Side-chain replacements in an antibody Fv against a Pseudomonadota cytoplasmic protein

The target was a cytoplasmic protein from Pseudomonadota: MKPIVWVGSSKDDLRRFPASARSQSGFQLDKVQRGEDPDDWKPMPTIGPGVREIRIREVAGAFRVIYVAQIGQALHVLHCFRKKTERTSLKDLQLARQRLREVMP

The starting Fv, with heavy chain (HC) and light chain (LC) each numbered sequentially, was: VH: QVQLQQSGPRLVRPSQTLSLTCAISGDSANVKDSVWSWIRQSPSRGLEWLGRTSFLAYWYNDYAVSVKSRITVNPDTSRNQFTLQLNSVTPEDTALYYCARSSPETDSFLIWGQGTLVTVSS VL: QSALTQPASVSGSPGQSITISCTGTSSDMGKMSDVSWYQQHPDKAPKVLLYEDSQRPSGVSSRFSGSKSGNTASLTISGLQAEDQADYHCSSVTSSSKWVFGGGTKLTVL

A model of the two together, with the target as the first chain:
């Protein structure tokens, strides 16, 4: 079961999700820790190798958890945010890229 | 406006190495700023993504499984360009080759080079 | 061989609507999340029409729309015009983060 490494403010950002989104995020990350795929996810090839986005949709809105699990035998959570539009903002993508750089060997 | 200009030979003999260059120009264009790909097109295979290079903590490459044993995509920061090398070519590598820039915000190829038709024959 | 399946050709009359499908077929494709569509006129490089299933870049007509359900994406062209006669390609990203394209669809405007 892979340990979680929370990069930058990602843990605090997840904790600020509404309770149902936070609970669902934890459930999906627990699956990834066991080597399973999240229920709803996409690859993020423009951020970097092995980077994925977990997609969580509920009444309070659309939420995203960007992670990578190929580095150092750990699950690195790079960025957690609520989508304000249908597309992920450039600011969120650039933050995830920056944090990926920080954890790459 | 970023623009991509391709160059390289149009005829390559079987078993040799196909080499193409994609020069990046325009305001603030930089090889370290994006994901740079090579894509080819043939009647039998349609559009086929071959590989990419991008800069993170170091230069990262990824290649299509079908060509990964023969392909190299190289950045050239001093000339603001990137190159394709495809080793041990056969006539099945005859295609129209494009370089392309992936959008930082999406998984799409927003900017394409003009294309270079490469024929592999003896 | 394409990891994404498109019809080889479609046709329509000016003013009508047509739809082009794009279907992913294998577990190695994973979930077909974000689909892009490209238009290609003869002797030209492809041009993006849609990304993220349905988003239009600046300058692309609202006559082009997209949707996705399960592993099938659709491009719809309404109010068909003569200049829409072209090849149309879909693309997506596999679960191993590799780009793939459909085989392409030739649209003929009669």
């Amino acid at each position: 079961m892979k340990p979680i490494v929370w990069v930058g403010s990602s843990k605090d950002d997840l904790r600020r999700f509404p309770a149902s989104a936070r609970s669902q995020s934890g459930f999906q990350l627990d699956k990834v820790q066991r080597g399973e795929d999240p229920d709803d996810w996409k690859p993020m090839p423009t951020i970097g190798p092995g980077v994925r986005e977990i997609r969580i949709r509920e009444v309070a809105g659309a939420f995203r958890v960007i992670y990578v699990a190929q580095i150092g035998q750990a699950l690195h959570v790079l960025h957690c945010f609520r989508k304000k539009t249908e597309r992920t903002s450039l600011k969120d993508l650039q933050l995830a890229r920056q944090r990926l750089r920080e954890v790459m060997p | 406006q970023v623009q991509l200009q391709q160059s390289g030979p149009r005829l390559v003999r079987p078993s040799q190495t196909l080499s193409l260059t994609c020069a990046i120009s325009g305001d603030s264009a930089n090889v370290k700023d994006s994901v740079w790909s090579w894509i080819r097109q043939s009647p039998s295979r349609g559009l086929e993504w071959l590989g990419r290079t991008s800069f993170l903590a170091y230069w990262y490459n990824d290649y299509a499984v079908s060509v990964k044993s023969r392909i190299t995509v190289n950045p050239d920061t001093s000339r603001n360009q990137f190159t394709l090398q495809l080793n041990s070519v056969t006539p099945e590598d005859t295609a129209l080759y494009y370089c392309a820039r992936s959008s930082p915000e999406t998984d799409s190829f927003l900017i394409w080079g003009q294309g270079t038709l490469v024929t592999v024959s003896s | 061989q394409s990891a994404l399946t498109q019809p080889a050709s479609v046709s329509g009359s000016p003013g009508q609507s047509i739809t082009i499908s794009c279907t992913g077929t294998s577990s190695d494709m994973g979930k077909m999340s974000d689909v892009s569509w490209y238009q290609q006129h003869p002797d030209k490089a492809p041009k993006v029409l849609l990304y993220e299933d349905s988003q239009r870049p600046s300058g692309v007509s609202s006559r082009f729309s997209g949707s996705k359900s399960g592993n099938t994406a659709s491009l719809t062209i309404s109010g068909l015009q003569a200049e829409d006669q072209a090849d149309y390609h879909c693309s997506s990203v596999t679960s191993s983060s590799k780009w793939v394209f459909g085989g392409g669809t030739k649209l003929t405007v009669l």

All structures and changes in binding were computational predictions, and none was measured experimentally.

The first variant, LC D34Y in CDR-L1, was predicted to bind far worse than the starting design. The aspartate had formed salt bridges with target K42 and R55. Tyrosine still lay against those residues but could not pair with their positive charges, which probably explained the loss. The starting design remained the incumbent.

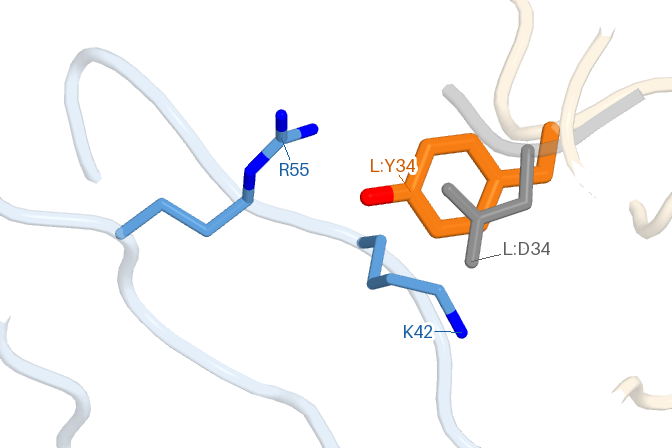
LC D34Y is shown with the old side chain in gray, the new one in orange, and target K42 and R55 in blue. Here and below, any dashes link polar atoms that lie close in one sampled model; some don't hold up in repeat predictions, and the text doesn't count them.

Predicted affinity also fell sharply with the neighbouring replacement LC S33E. Serine had only grazed target K42. An extra acid might have seemed suited to that lysine, but the variant could not be placed reliably on the target, so the cause remained unclear.

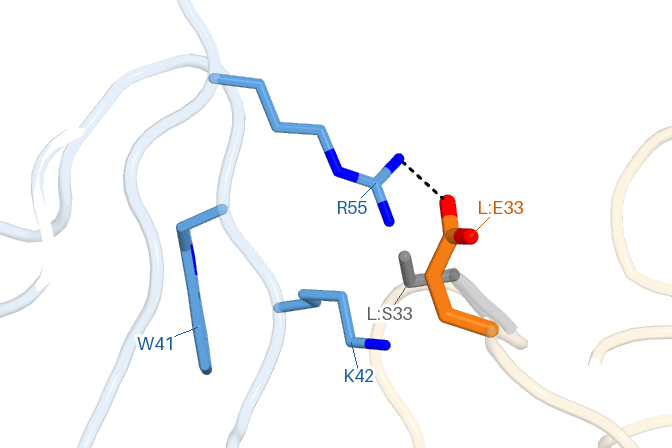
LC S33E is shown with target W41, K42 and R55.

Together, LC D34S and the CDR-L3 replacement LC S97T were predicted to diminish binding. LC S34 gave up the salt bridges to target K42 and R55, although LC E52 now paired with the lysine. LC T97 rested against target P45 and G50 and hydrogen-bonded to the G50 backbone. The lost charge may have outweighed these gains, but neither replacement was tested alone.

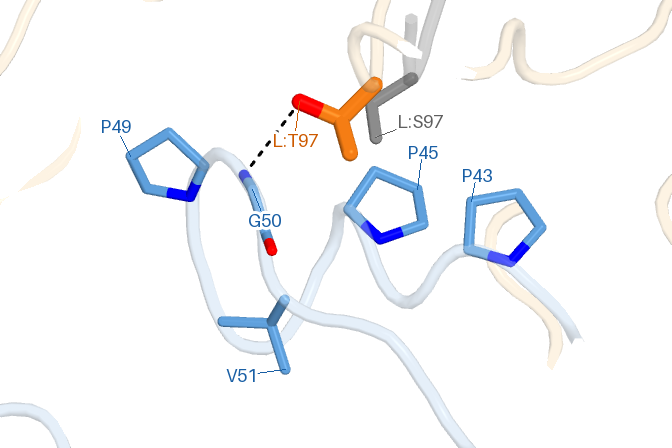
LC S97T is shown beside target P43, P45, P49 and G50.

With HC Y58I in CDR-H2, predicted affinity was much lower. The tyrosine had lain against target M104, which isoleucine scarcely reached, suggesting that a shorter, branched side chain could not cover the methionine as the ring had. Elsewhere, HC L56 traded target P49 for R101, and LC Q55 lost its hydrogen bond to target E86.

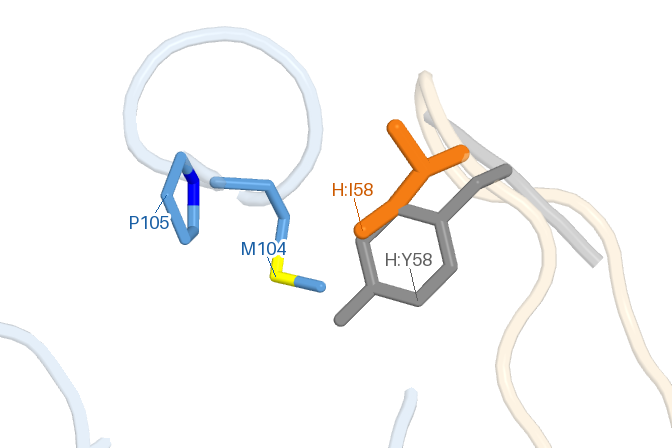
HC Y58I is shown next to target M104 and P105.

LC S97D was predicted to boost binding greatly. Where serine had only brushed target P43 and P45, aspartate hydrogen-bonded to the backbone of target G50. A carboxylate is a good acceptor for an exposed backbone NH and plausibly anchored CDR-L3 to this target loop. Threonine had reached the same backbone, though any benefit could have been masked by LC D34S. The LC S97D variant became the incumbent.

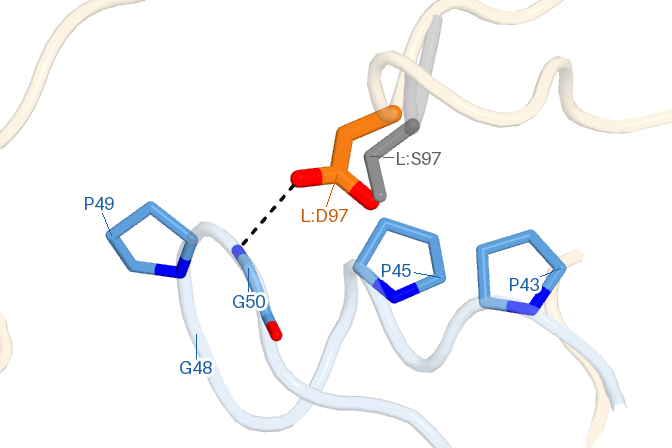
LC S97D is shown with target P43, P45, G48, P49 and G50.

Against this new incumbent, a variant combining HC Y60R in CDR-H2 with HC D107S in CDR-H3 was predicted to bind much worse. HC R60 lay against target M104 instead of P49. HC S107 lacked the aspartate's salt bridge to target K42 and made only glancing contacts, while HC R52 lost its hydrogen bond to the target P45 backbone. Either replacement could have been responsible, and neither was kept.

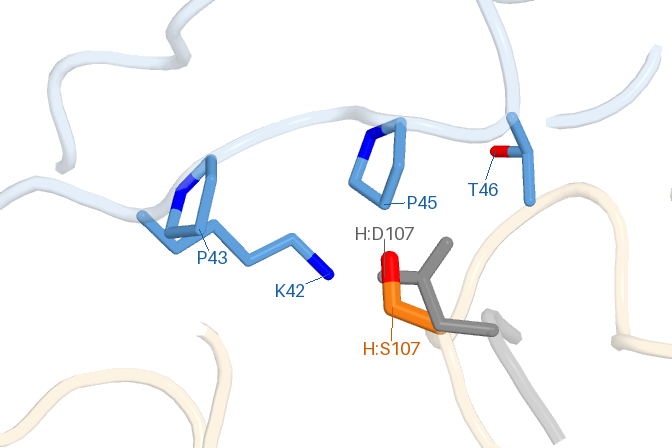
HC D107S is shown among target K42, P43, P45 and T46.

Pairing HC D107Y with LC S33I decreased predicted affinity steeply. In the incumbent, HC D107 had paired with target K42 and touched P45, while LC S33 had sat against target P43. No dependable binding geometry emerged for the variant, so lost charge and added bulk were only possible explanations.

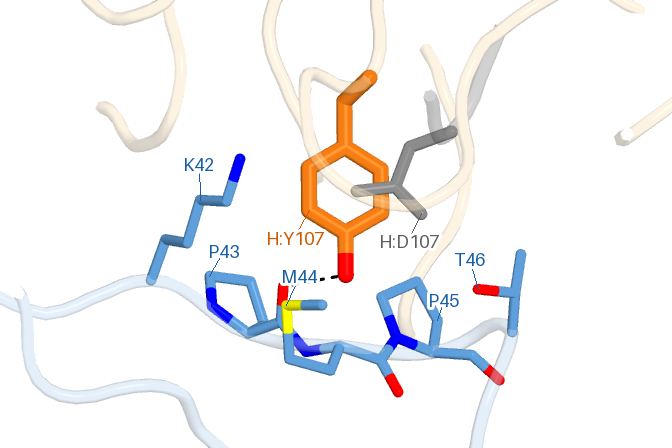
HC D107Y is shown along target residues K42 to T46.

LC S33P alone was predicted to bind worse. Proline kept the contact with target P43, but the adjacent LC D34 lost its salt bridge to target K42. The hydrogen bonds from HC R52 to target P45 and from LC Q55 to target E86 also disappeared. Proline's constrained backbone may have shifted CDR-L1 enough to disturb them.

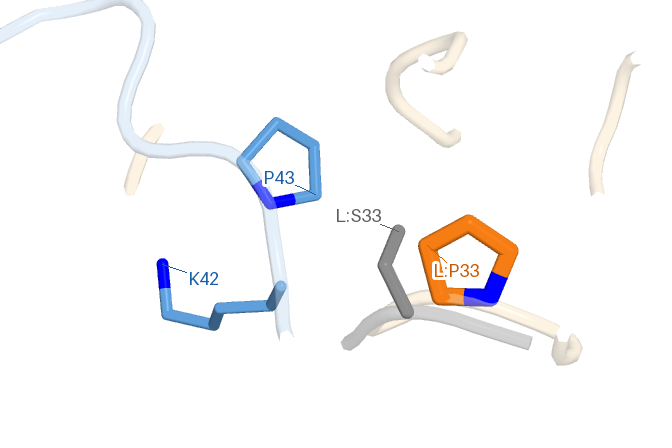
LC S33P is shown beside target K42 and P43.

The conservative CDR-L1 replacement LC K31R left predicted affinity essentially unchanged. Lysine had skimmed target P38 and W41, whereas arginine hydrogen-bonded to the backbone of target D39. Such a bond may gain little over those the same groups make with water. The incumbent was retained.

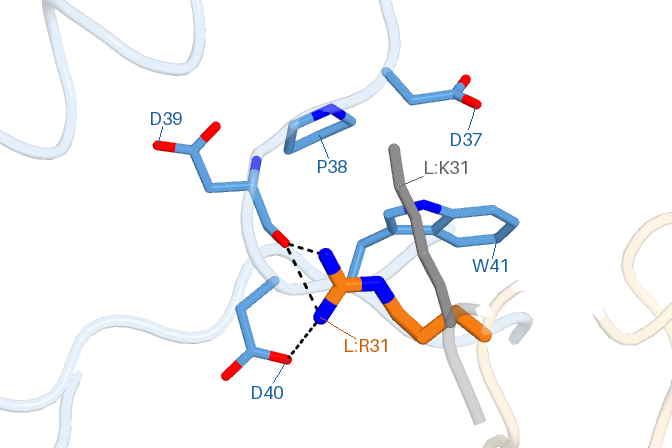
LC K31R is shown along target residues D37 to W41.

A variant carrying LC V93M and LC D97T, both in CDR-L3, had far lower predicted affinity. The valine had fitted against target P43 and P45, and the aspartate had held the target G50 backbone. The new complex was too uncertain to interpret. Since threonine had reached target G50 earlier, crowding by the longer methionine was a reasonable but unproven suspect.

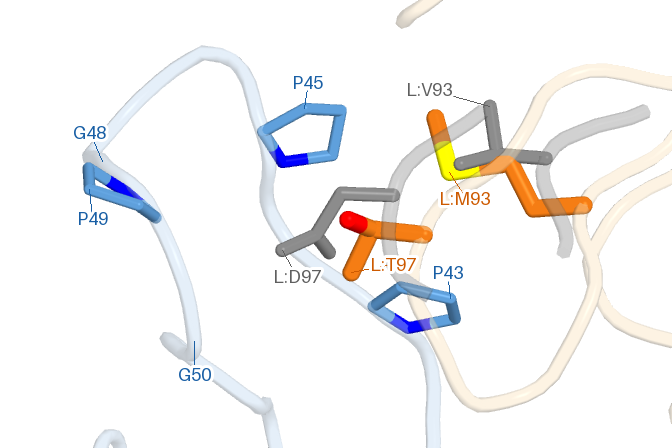
LC V93M and LC D97T are shown with target P43, P45 and G50.

HC Y58W was predicted to diminish binding. Tryptophan kept the contact with target M104 and extended to P105, but the neighbouring HC A57 lost its own contact with that methionine. Taken with the isoleucine result, this suggested that the site suited tyrosine's particular size and shape more than hydrophobic bulk in general.

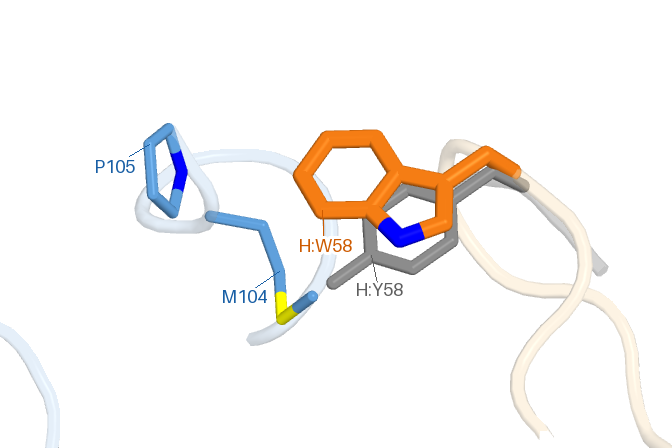
HC Y58W is shown next to target M104 and P105.

Predicted affinity decreased greatly when LC D97F was combined with LC W99I. Phenylalanine's side chain could not reproduce the hydrogen bond to target G50, and isoleucine removed the CDR-L3 ring that had rested on target P45. Aromatic rings often pair well with proline, so both losses could have mattered, but there was no trustworthy model of the complex to confirm this.

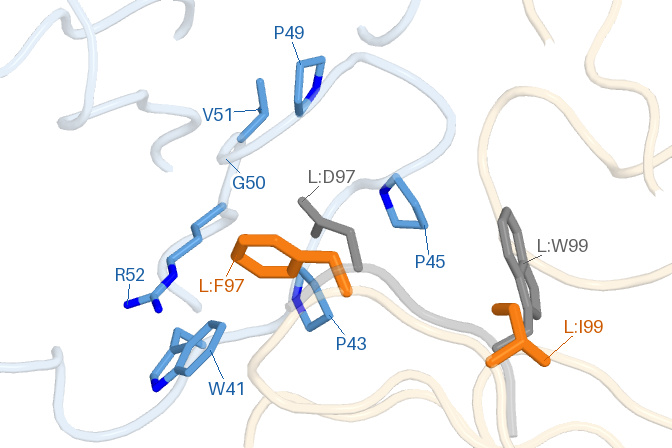
LC D97F and LC W99I are shown near target P43, P45 and G50, with the variant laid onto the incumbent's pose.

LC K31L with LC D97K was predicted to bind far worse. The Fv adopted a different pose, with LC L31 against target G26, and LC K97 touching target Q24 and forming a salt bridge with target E58. These contacts came with the loss of the hydrogen bond to target G50. Reversing the charge at LC position 97 may have undermined the original pose, although its effect was not isolated.

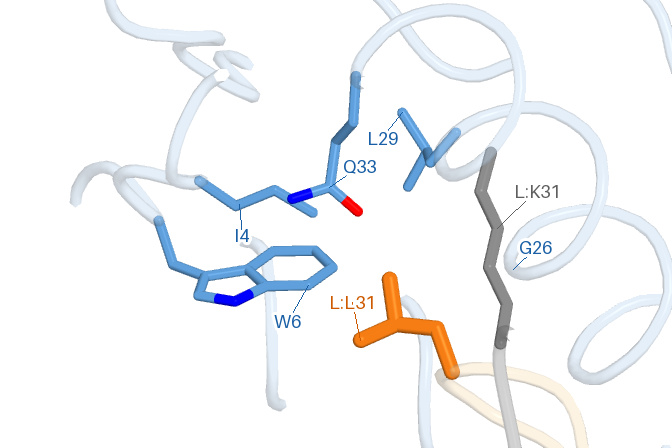
LC K31L is shown near target W6, G26 and L29, with the incumbent laid onto the new pose.

HC Y60F and LC V93A together were predicted to diminish binding severely. HC F60 still met target P49, and LC A93 still met target P43 and P45, so the local contacts did not explain the result. Farther away, HC D107 lost its salt bridge to target K42 and LC Q55 its hydrogen bond to target E86. Trimming the side chains may have altered how the Fv was seated.

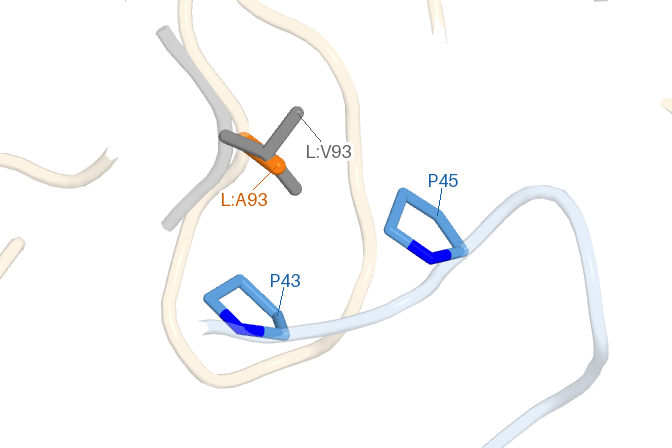
LC V93A is shown beside target P43 and P45.

With HC P104L in CDR-H3 and LC Q55L in CDR-L2, predicted affinity increased. HC P104 had made a hydrogen bond through its backbone to target T46. Leucine instead nestled between target loop residues T46 and I47 and helix residues L90, L93, Q94 and R97. LC L55 stayed against target E86 but could no longer hydrogen-bond to it. Hydrophobic burial of HC L104 seemed the likelier source of the gain, though the replacements were not tested separately. Both were carried into the incumbent.

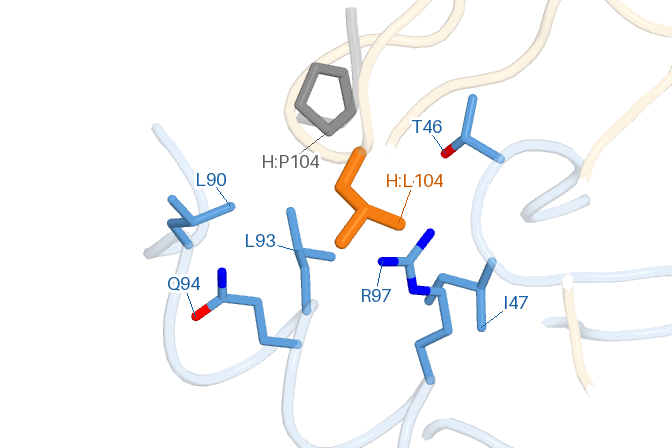
HC P104L is shown among target T46, I47, L90, L93, Q94 and R97.

The best design overall thus carried HC P104L, LC Q55L and LC S97D. Its interface was modelled with confidence, and it was predicted to bind far better than the start. Its sequence was: VH: QVQLQQSGPRLVRPSQTLSLTCAISGDSANVKDSVWSWIRQSPSRGLEWLGRTSFLAYWYNDYAVSVKSRITVNPDTSRNQFTLQLNSVTPEDTALYYCARSSLETDSFLIWGQGTLVTVSS VL: QSALTQPASVSGSPGQSITISCTGTSSDMGKMSDVSWYQQHPDKAPKVLLYEDSLRPSGVSSRFSGSKSGNTASLTISGLQAEDQADYHCSSVTSSDKWVFGGGTKLTVL

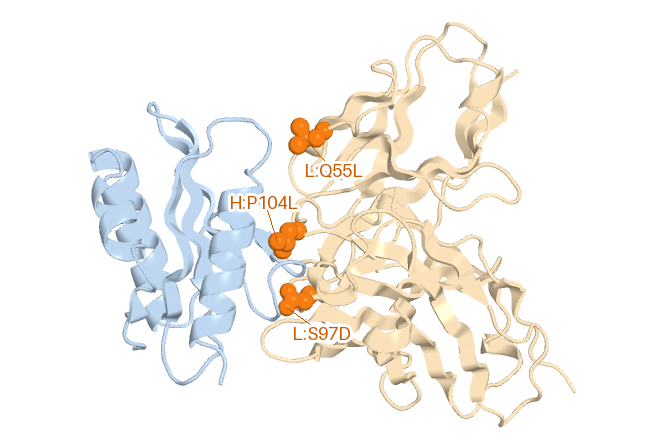
The final complex is shown with the target in pale blue, the Fv in pale orange, and the side chains from HC P104L, LC Q55L and LC S97D as orange spheres.

Overall, the predictions favored a binder that met this target's basic residues and loop backbone with precisely placed acids: LC D34 at target K42 and R55, HC D107 at target K42, and LC D97 at target G50. They also favored closely fitted nonpolar and aromatic side chains, with LC V93 and LC W99 at target P45, HC Y60 at target P49, and HC Y58 at target M104. Leucine at HC position 104, between the target's loop and helix, was favored in combination with LC L55. The evidence was most direct for LC D34, LC D97 and HC Y58, where single replacements isolated the effect.

The predictions disfavored variants that removed those acids, resized the side chains facing the target's prolines and M104, or put glutamate or proline in place of the small LC S33. New contacts offered no predicted advantage in themselves, as LC K31R and HC Y58W showed, and the favored variants added theirs while keeping the salt bridges to target K42 and R55.